# A nanobody against a RelE/ParE family toxin

The target is a type II toxin-antitoxin system RelE/ParE family toxin from Pseudomonadota.

Target sequence: MTTAKVIFGPEVDAAMVRLIDFVSVDEIPDVVHFLEQVQTRLVKALATFPQSGAPFQGDVRMFAVSGYTFLYEYHAPTNEVHILSMIAPGQDWR

Starting nanobody, numbered sequentially along the chain: QVQLQESGGGLVQAGGSLRLSCAASGYTFSIKIMGWYRQAPGKEREFVAAIFDDGSTNYADSVKGRFTISRDNAKNTVYLQMNSLKPEDTAVYYCAAVLDDPSDEDYWGQGTQVTVSS

Structure prediction before any mutation:
């Protein structure tokens, strides 16, 4: 089956680092594991259904996983999903 | 082993209706997304509709207002009600599913033919 390539932008990496900054050293391994599971679910969903996210603005779509909102674009000619940002629950998504 | 079985395809006159079904079996993880793609001869596979486990839906622009996707969570079956069919809707319709599991596997049915005659 031809699935889309999912590509994470640098703002997503930065957002994950910011989330880890709110946890104690003892909790970091569990939070990292949780974020890896969220990432895996996101990749799996959008690789198979890149057009399934809700329209947001222009070509940008939204997809929610475990309470986190991901903004992304789907580039049909290259069959690529570009994850632009990650918004945690209750986070200001600027 | 997860299996998806489509049914409900066939030959129909333009303006008519068909209801496709896709039943999932053999899964050990919950199904997060189910949906439909279609492929006409000589064309690339195109997204038709998807439904999430929370009931939210998304549609391709070409089918909005004519097609309705729905899901019976108790049976893990998705339906595609296709109304006001056009010859352009002629294609093999494929069911696909994404499970809430740690693997990178996606799951596809074998397809069901829909033919809309003028």
């Amino acid at each position: 089956m031809t699935t889309a390539k999912v590509i994470f932008g640098p703002e997503v990496d930065a957002a994950m680092v910011r989330l880890i900054d709110f946890v104690s050293v003892d909790e970091i391994p569990d939070v990292v594991h949780f974020l890896e599971q969220v990432q895996t679910r996101l990749v799996k969903a959008l690789a198979t259904f890149p057009q399934s996210g809700a329209p947001f603005q222009g070509d940008v779509r939204m997809f929610a996983v475990s309470g986190y909102t991901f903004l992304y674009e789907y580039h049909a000619p290259t069959n690529e999903v570009h994850i632009l940002s990650m918004i945690a629950p209750g986070q200001d998504w600027r | 082993q997860v299996q998806l079985q489509e049914s409900g395809g066939g030959l129909v006159q333009a303006g008519g209706s068909l209801r496709l079904s896709c039943a999932a079996s053999g899964y050990t993880f919950s199904i997060k997304i189910m949906g439909w793609y279609r492929q006409a001869p000589g064309k690339e596979r195109e997204f038709v509709a998807a439904i999430f486990d929370d009931g939210s839906t998304n549609y391709a622009d070409s089918v909005k207002g004519r097609f309705t996707i729905s899901r019976d969570n108790a049976k893990n079956t998705v339906y595609l009600q296709m109304n006001s069919l056009k010859p352009e809707d002629t294609a093999v319709y494929y069911c696909a599913a994404v499970l809430d599991d740690p693997s990178d596997e996606d799951y596809w049915g074998q397809g069901t033919q829909v033919t809309v005659s003028s």

Every structure here is modeled, and every verdict on binding is a prediction drawn from those models rather than a measurement.

## The CDRs along the helix and adjoining loop

We begin with p.Gly35Ala in CDR1 and p.Leu99Phe in CDR3, which together come out behind the starting design in the prediction. Before the change, Gly35 just grazes the target's Phe49, and the backbone of Leu99 hydrogen-bonds to the target's Lys44. Afterward, the model cannot place the nanobody with confidence. Both mutations add bulk, so crowding is plausible, and we keep neither.

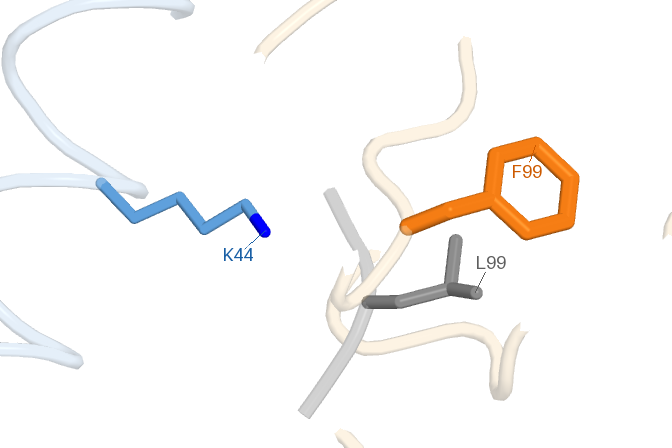
p.Leu99Phe beside target Lys44, with the old side chain in gray, the new one in orange and target residues in blue. Dashes in these pictures mark polar contacts in a single prediction; the discussion ignores those that don't recur across predictions.

The next step, p.Asn58Thr in CDR2 with p.Asp106Gly in CDR3, comes out far ahead in the prediction. Asn58 hydrogen-bonds to the target backbone at Gln51, Ser52 and Gly53; the shorter threonine keeps only its bond and packing with Ser52. Gly106 gives up the aspartate's hydrogen bond to target Thr48, while the binder's Ala50 now rests against Phe49. Perhaps smaller side chains let the surfaces settle together. This design becomes the current lead.

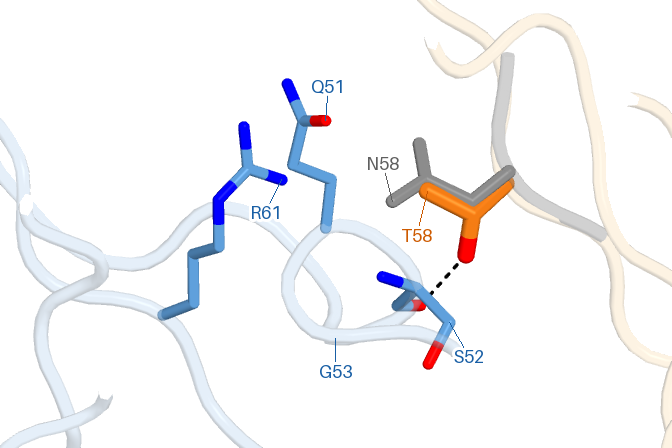
p.Asn58Thr with target Gln51, Ser52, Gly53 and Arg61.

With p.Ile33Leu in CDR1 and p.Ser103Ala in CDR3, the prediction puts the design far behind the current lead. Ile33 lies against the target's Ala45, Phe49 and Phe63, but leucine, branching farther from the backbone, retains only Phe49. CDR3 shifts as well. Position 103 loses its backbone bond to Lys44, and Asp101 loses its salt bridge there. Asp104 picks up a backbone bond to Lys44 and Pro102 meets target Thr40, apparently without making up the loss.

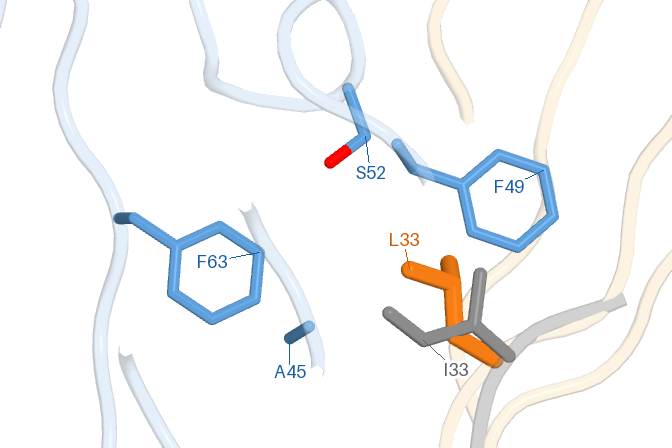
p.Ile33Leu among target Ala45, Phe49, Ser52 and Phe63.

Now take p.Gly35Ile with p.Ala50Gln in CDR2. This pair also comes out far behind in the prediction, with no reliable binding pose. Both original residues are tiny and sit by the target's Phe49. A branched isoleucine and a long, polar glutamine may fill space that the ring needs.

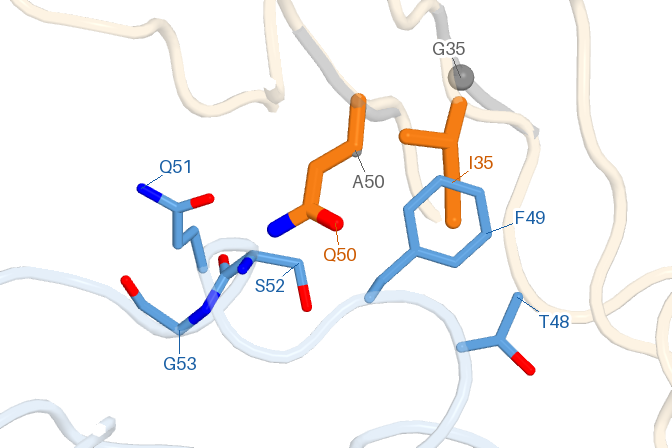
p.Ala50Gln and p.Gly35Ile, laid onto the earlier design's pose, near target Thr48, Phe49 and Gln51.

The neighboring CDR3 mutations p.Ala96Met and p.Ala97Leu land far behind in the prediction. In the current lead, Ala96 sits against Phe49 and Ala97 only brushes it. The larger residues leave the docking uncertain, which suggests that a hydrophobic contact here also has to be the right size.

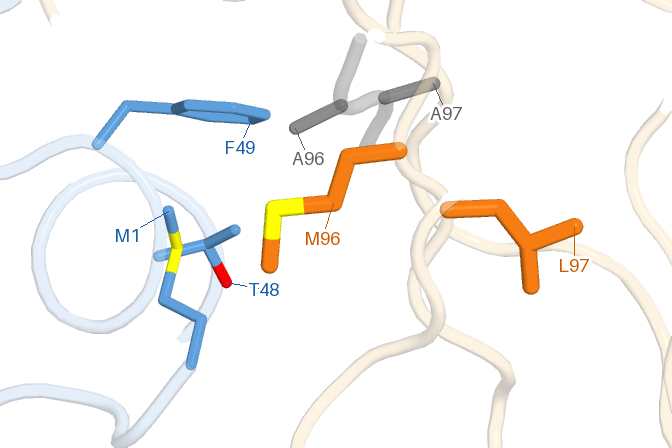
p.Ala96Met and p.Ala97Leu near target Met1, Thr48 and Phe49.

Combining p.Gly35Val with p.Ala96Phe again leaves us far behind in the prediction. Both positions border Phe49, and although aromatic rings often pack well together, no convincing complex emerges. There may be no room for a second ring, for the valine, or for either.

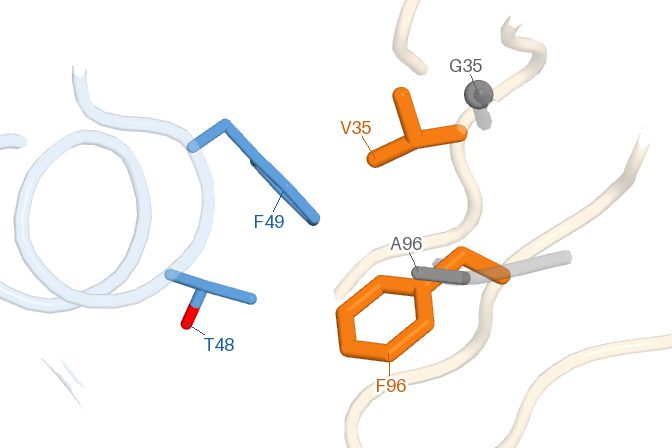
p.Ala96Phe and p.Gly35Val beside target Thr48 and Phe49.

The following step brings p.Ile33Phe, p.Gly35Arg, p.Asp101Gln and p.Asp104Asn, and in the prediction it finishes far behind. The CDR1 mutations put a ring and a positive charge beside Phe49. The CDR3 mutations neutralize Asp101, which forms a salt bridge with Lys44, and Asp104, which hardly reaches it. Without a dependable pose, we cannot separate crowding from lost charge.

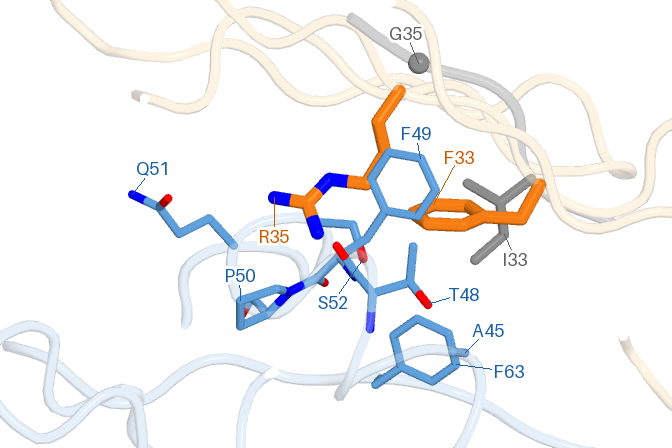
p.Ile33Phe and p.Gly35Arg, laid onto the earlier design's pose, near target Ala45, Phe49 and Phe63.

How about p.Gly35Leu with p.Asp100Asn? The prediction has it far behind, again without a settled pose. The binder's Asp100 pairs with Arg41 on the target helix, and asparagine keeps the shape but lacks the charge. That could matter, though leucine beside Phe49 might account for the result alone.

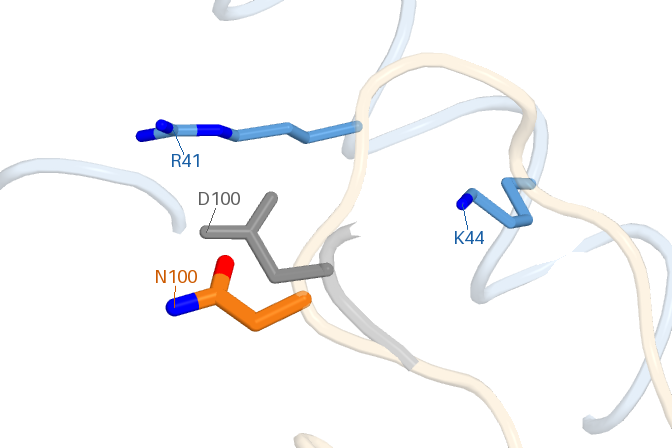
p.Asp100Asn, laid onto the earlier design's pose, with target Arg41 and Lys44.

Together, p.Ile33Leu, p.Gly35Ala, p.Asp101Asn and p.Gly106Tyr come out far behind in the prediction. They reshape the surface facing Phe49, remove the charge that pairs with Lys44, and set a large ring where glycine skims Thr48. The model finds no clear placement, and any of these could contribute.

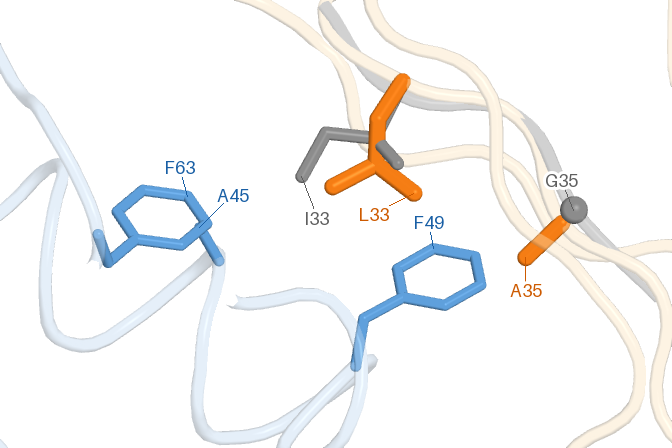
p.Ile33Leu and p.Gly35Ala, laid onto the earlier design's pose, with target Ala45, Phe49 and Phe63.

## Around Arg41 and Lys44

Next come p.Lys32Leu and p.Met34Glu in CDR1, with p.Pro102Phe and p.Ser103Ala in CDR3. This set comes out ahead in the prediction. Lys32 has no consistent partner, whereas Leu32 lies against the target's Arg41. Removing a positive charge near an arginine and offering a hydrophobic surface to its long side chain plausibly helps. The binder's Asp100 now packs against Arg41 too, and its Trp108 against Thr48, although Ile33 lets go of Phe63.

Position 34 still only grazes Phe49, and the new Phe102 makes slight contact with Lys44. Ala103 keeps the backbone bond to Lys44, so that bond does not require serine. All four mutations pass into the current lead, with no way to divide the credit.

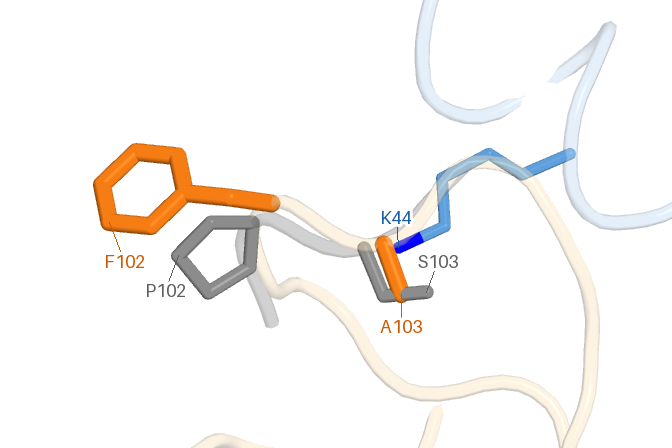
p.Ser103Ala and p.Pro102Phe near target Lys44.

In CDR3, p.Val98Trp with p.Glu105Asn falls far behind this new lead in the prediction. Val98 nestles among the target's Lys44, Ala45, Thr48 and Phe49, while Glu105 touches its Thr3. The variant has no trustworthy pose. My suspicion falls on tryptophan being too large for so enclosed a site, but it is not tested alone.

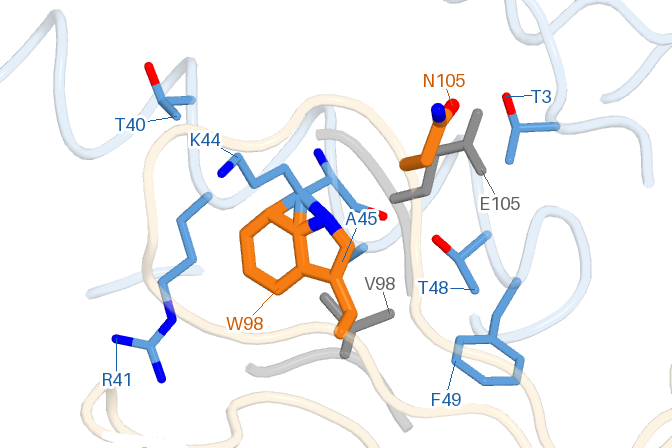
p.Val98Trp and p.Glu105Asn with target Thr3, Lys44, Ala45, Thr48 and Phe49.

## Across the Ser52 loop, Phe63 and the helix

Pairing p.Glu34Tyr with the reversion p.Thr58Asn puts the design far behind in the prediction. Tyr34 scarcely meets Phe49, much like the glutamate. Asn58 keeps the bond to the target's Ser52 backbone and spreads onto its Gly53 and Ala54, and the binder's Asp53 gains a salt bridge with Arg41. But the binder's Ala50 parts from Phe49, its Phe52 from Ser52, and its Val98 from Ala45. New contacts at the edges seem a poor trade for central packing.

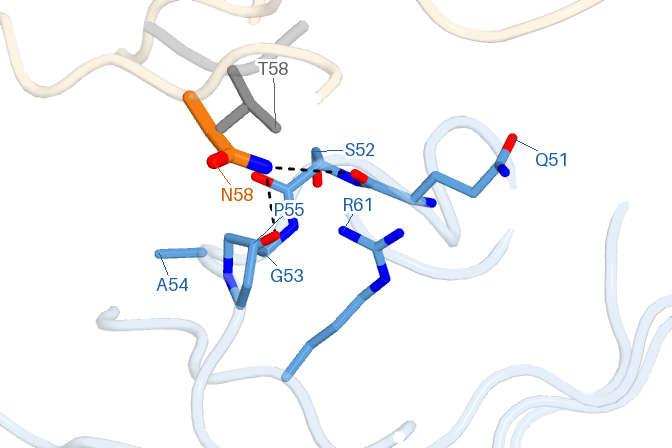
p.Thr58Asn along target Gln51, Ser52, Gly53 and Ala54.

For p.Gly35Ser with p.Asp100Glu, the predicted result is far behind the current lead. Glutamate preserves the charge facing Arg41 but lengthens the side chain, and serine adds a small polar group by Phe49. Even these modest changes leave the pose unresolved, consistent with a very tight fit at position 35.

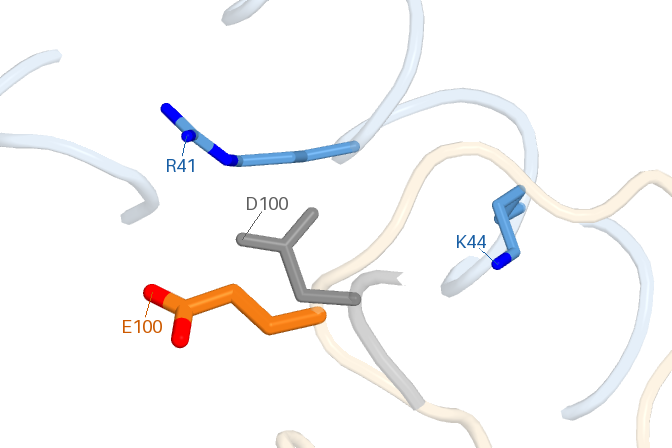
p.Asp100Glu, laid onto the earlier design's pose, with target Arg41 and Lys44.

A step combining p.Leu32Phe, p.Phe52Tyr, p.Leu99Tyr and p.Asp101Arg comes out far behind in the prediction. Phe32 extends from Arg41 to the target's Ala45 and Phe63, and Tyr52 adds hydrogen bonding to target Ser52. However, Tyr99 loses the backbone bond to Lys44, and Arg101 keeps its own backbone bond but replaces a salt bridge with like charges. Packing also disappears between Ala50 and Phe49, Val98 and Ala45, and Asp100 and Arg41. These losses apparently outweigh the gains.

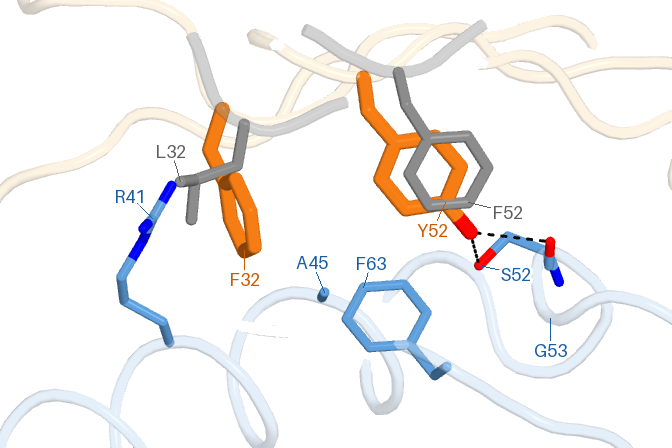
p.Phe52Tyr and p.Leu32Phe with target Arg41, Ala45, Ser52 and Phe63.

Try p.Ile33Tyr with p.Gly106Asp, and the design ends up far behind in the prediction. In the current lead, Ile33 rests on Phe49 and the Gly106 backbone hydrogen-bonds to Thr48; the variant cannot be docked confidently. Since the starting design does dock with Asp106, the bulky tyrosine is the likelier cause.

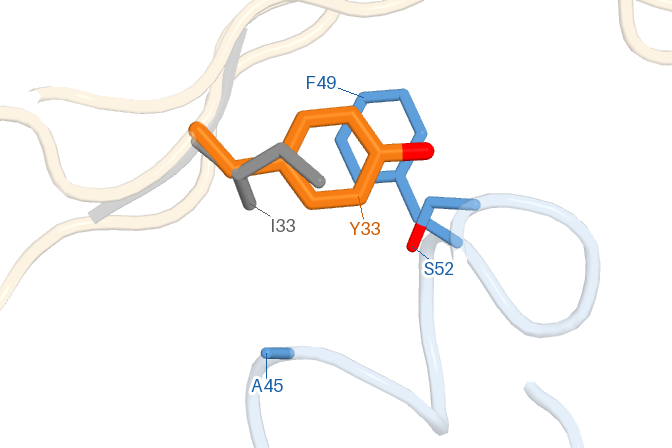
p.Ile33Tyr, laid onto the earlier design's pose, near target Ala45, Phe49 and Ser52.

Within CDR2, p.Phe52Leu and p.Asp54Ser move the design ahead in the prediction. The binder's Phe52 touches both Ser52 and Phe63 of the target, while leucine keeps only Phe63, a natural hydrophobic partner. Position 54 has no lasting contact before or after, and Trp108 slips off Thr48. The contacts do not explain the gain. Both mutations join the current lead.

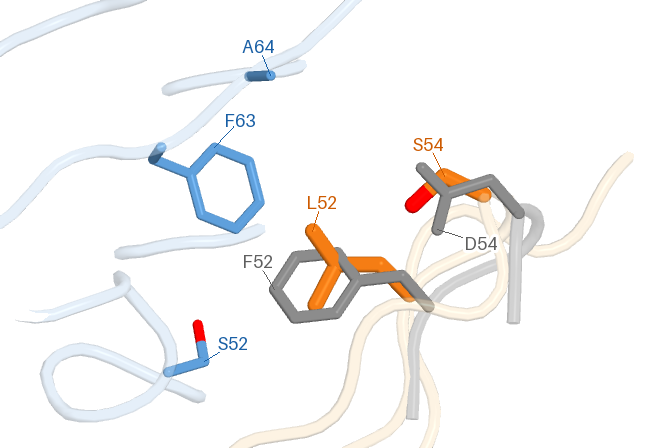
p.Phe52Leu and p.Asp54Ser near target Ser52, Phe63 and Ala64.

With p.Gly35Leu and p.Asp100Tyr, the variant comes out far behind in the prediction and lacks a credible pose. Tyrosine cannot reproduce the aspartate's salt bridge to Arg41, and leucine again adds bulk beside Phe49, so both remain suspects.

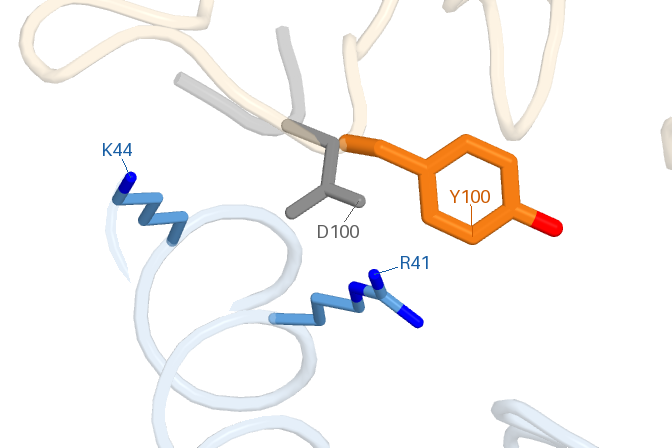
p.Asp100Tyr with target Arg41 and Lys44.

## What the target asks of a binder

The best design carries p.Lys32Leu, p.Met34Glu, p.Phe52Leu, p.Asp54Ser, p.Asn58Thr, p.Pro102Phe, p.Ser103Ala and p.Asp106Gly. It comes out far ahead of the start in the prediction, with a confidently modeled interface.

Its sequence: QVQLQESGGGLVQAGGSLRLSCAASGYTFSILIEGWYRQAPGKEREFVAAILDSGSTTYADSVKGRFTISRDNAKNTVYLQMNSLKPEDTAVYYCAAVLDDFADEGYWGQGTQVTVSS

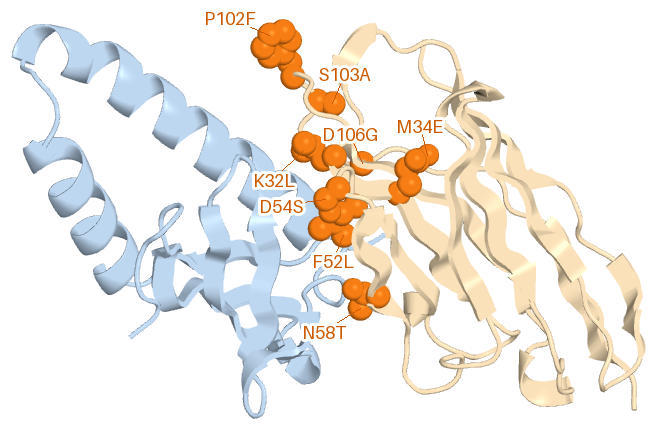
The whole final complex, with the target pale blue, the binder pale orange and side chains that differ from the start as orange spheres.

The predictions favor a snug hydrophobic pocket for the target's Phe49. The binder builds it from Ile33, Ala50, Ala96 and Val98, together with framework Phe47 and Tyr37, which also hydrogen-bonds to the Thr48 backbone. Gly35 appears to leave essential room: every variant that replaces it loses a confident pose, though always alongside other mutations.

Along the target helix, the predictions favor acidic partners, Asp100 for Arg41 and Asp101 for Lys44. The evidence at position 100 is weaker, because it only ever changes together with Gly35. Leu32 lies against Arg41, and the backbone at binder positions 99, 101 and 103 holds Lys44.

At the edges, the favored designs use compact residues: Thr58 against the target's Ser52, Leu52 against its Phe63, and Gly106 near its Thr48. What the predictions suggest avoiding is extra bulk around Phe49, lost or reversed charge opposite Arg41 and Lys44, and peripheral contacts gained at the expense of central packing.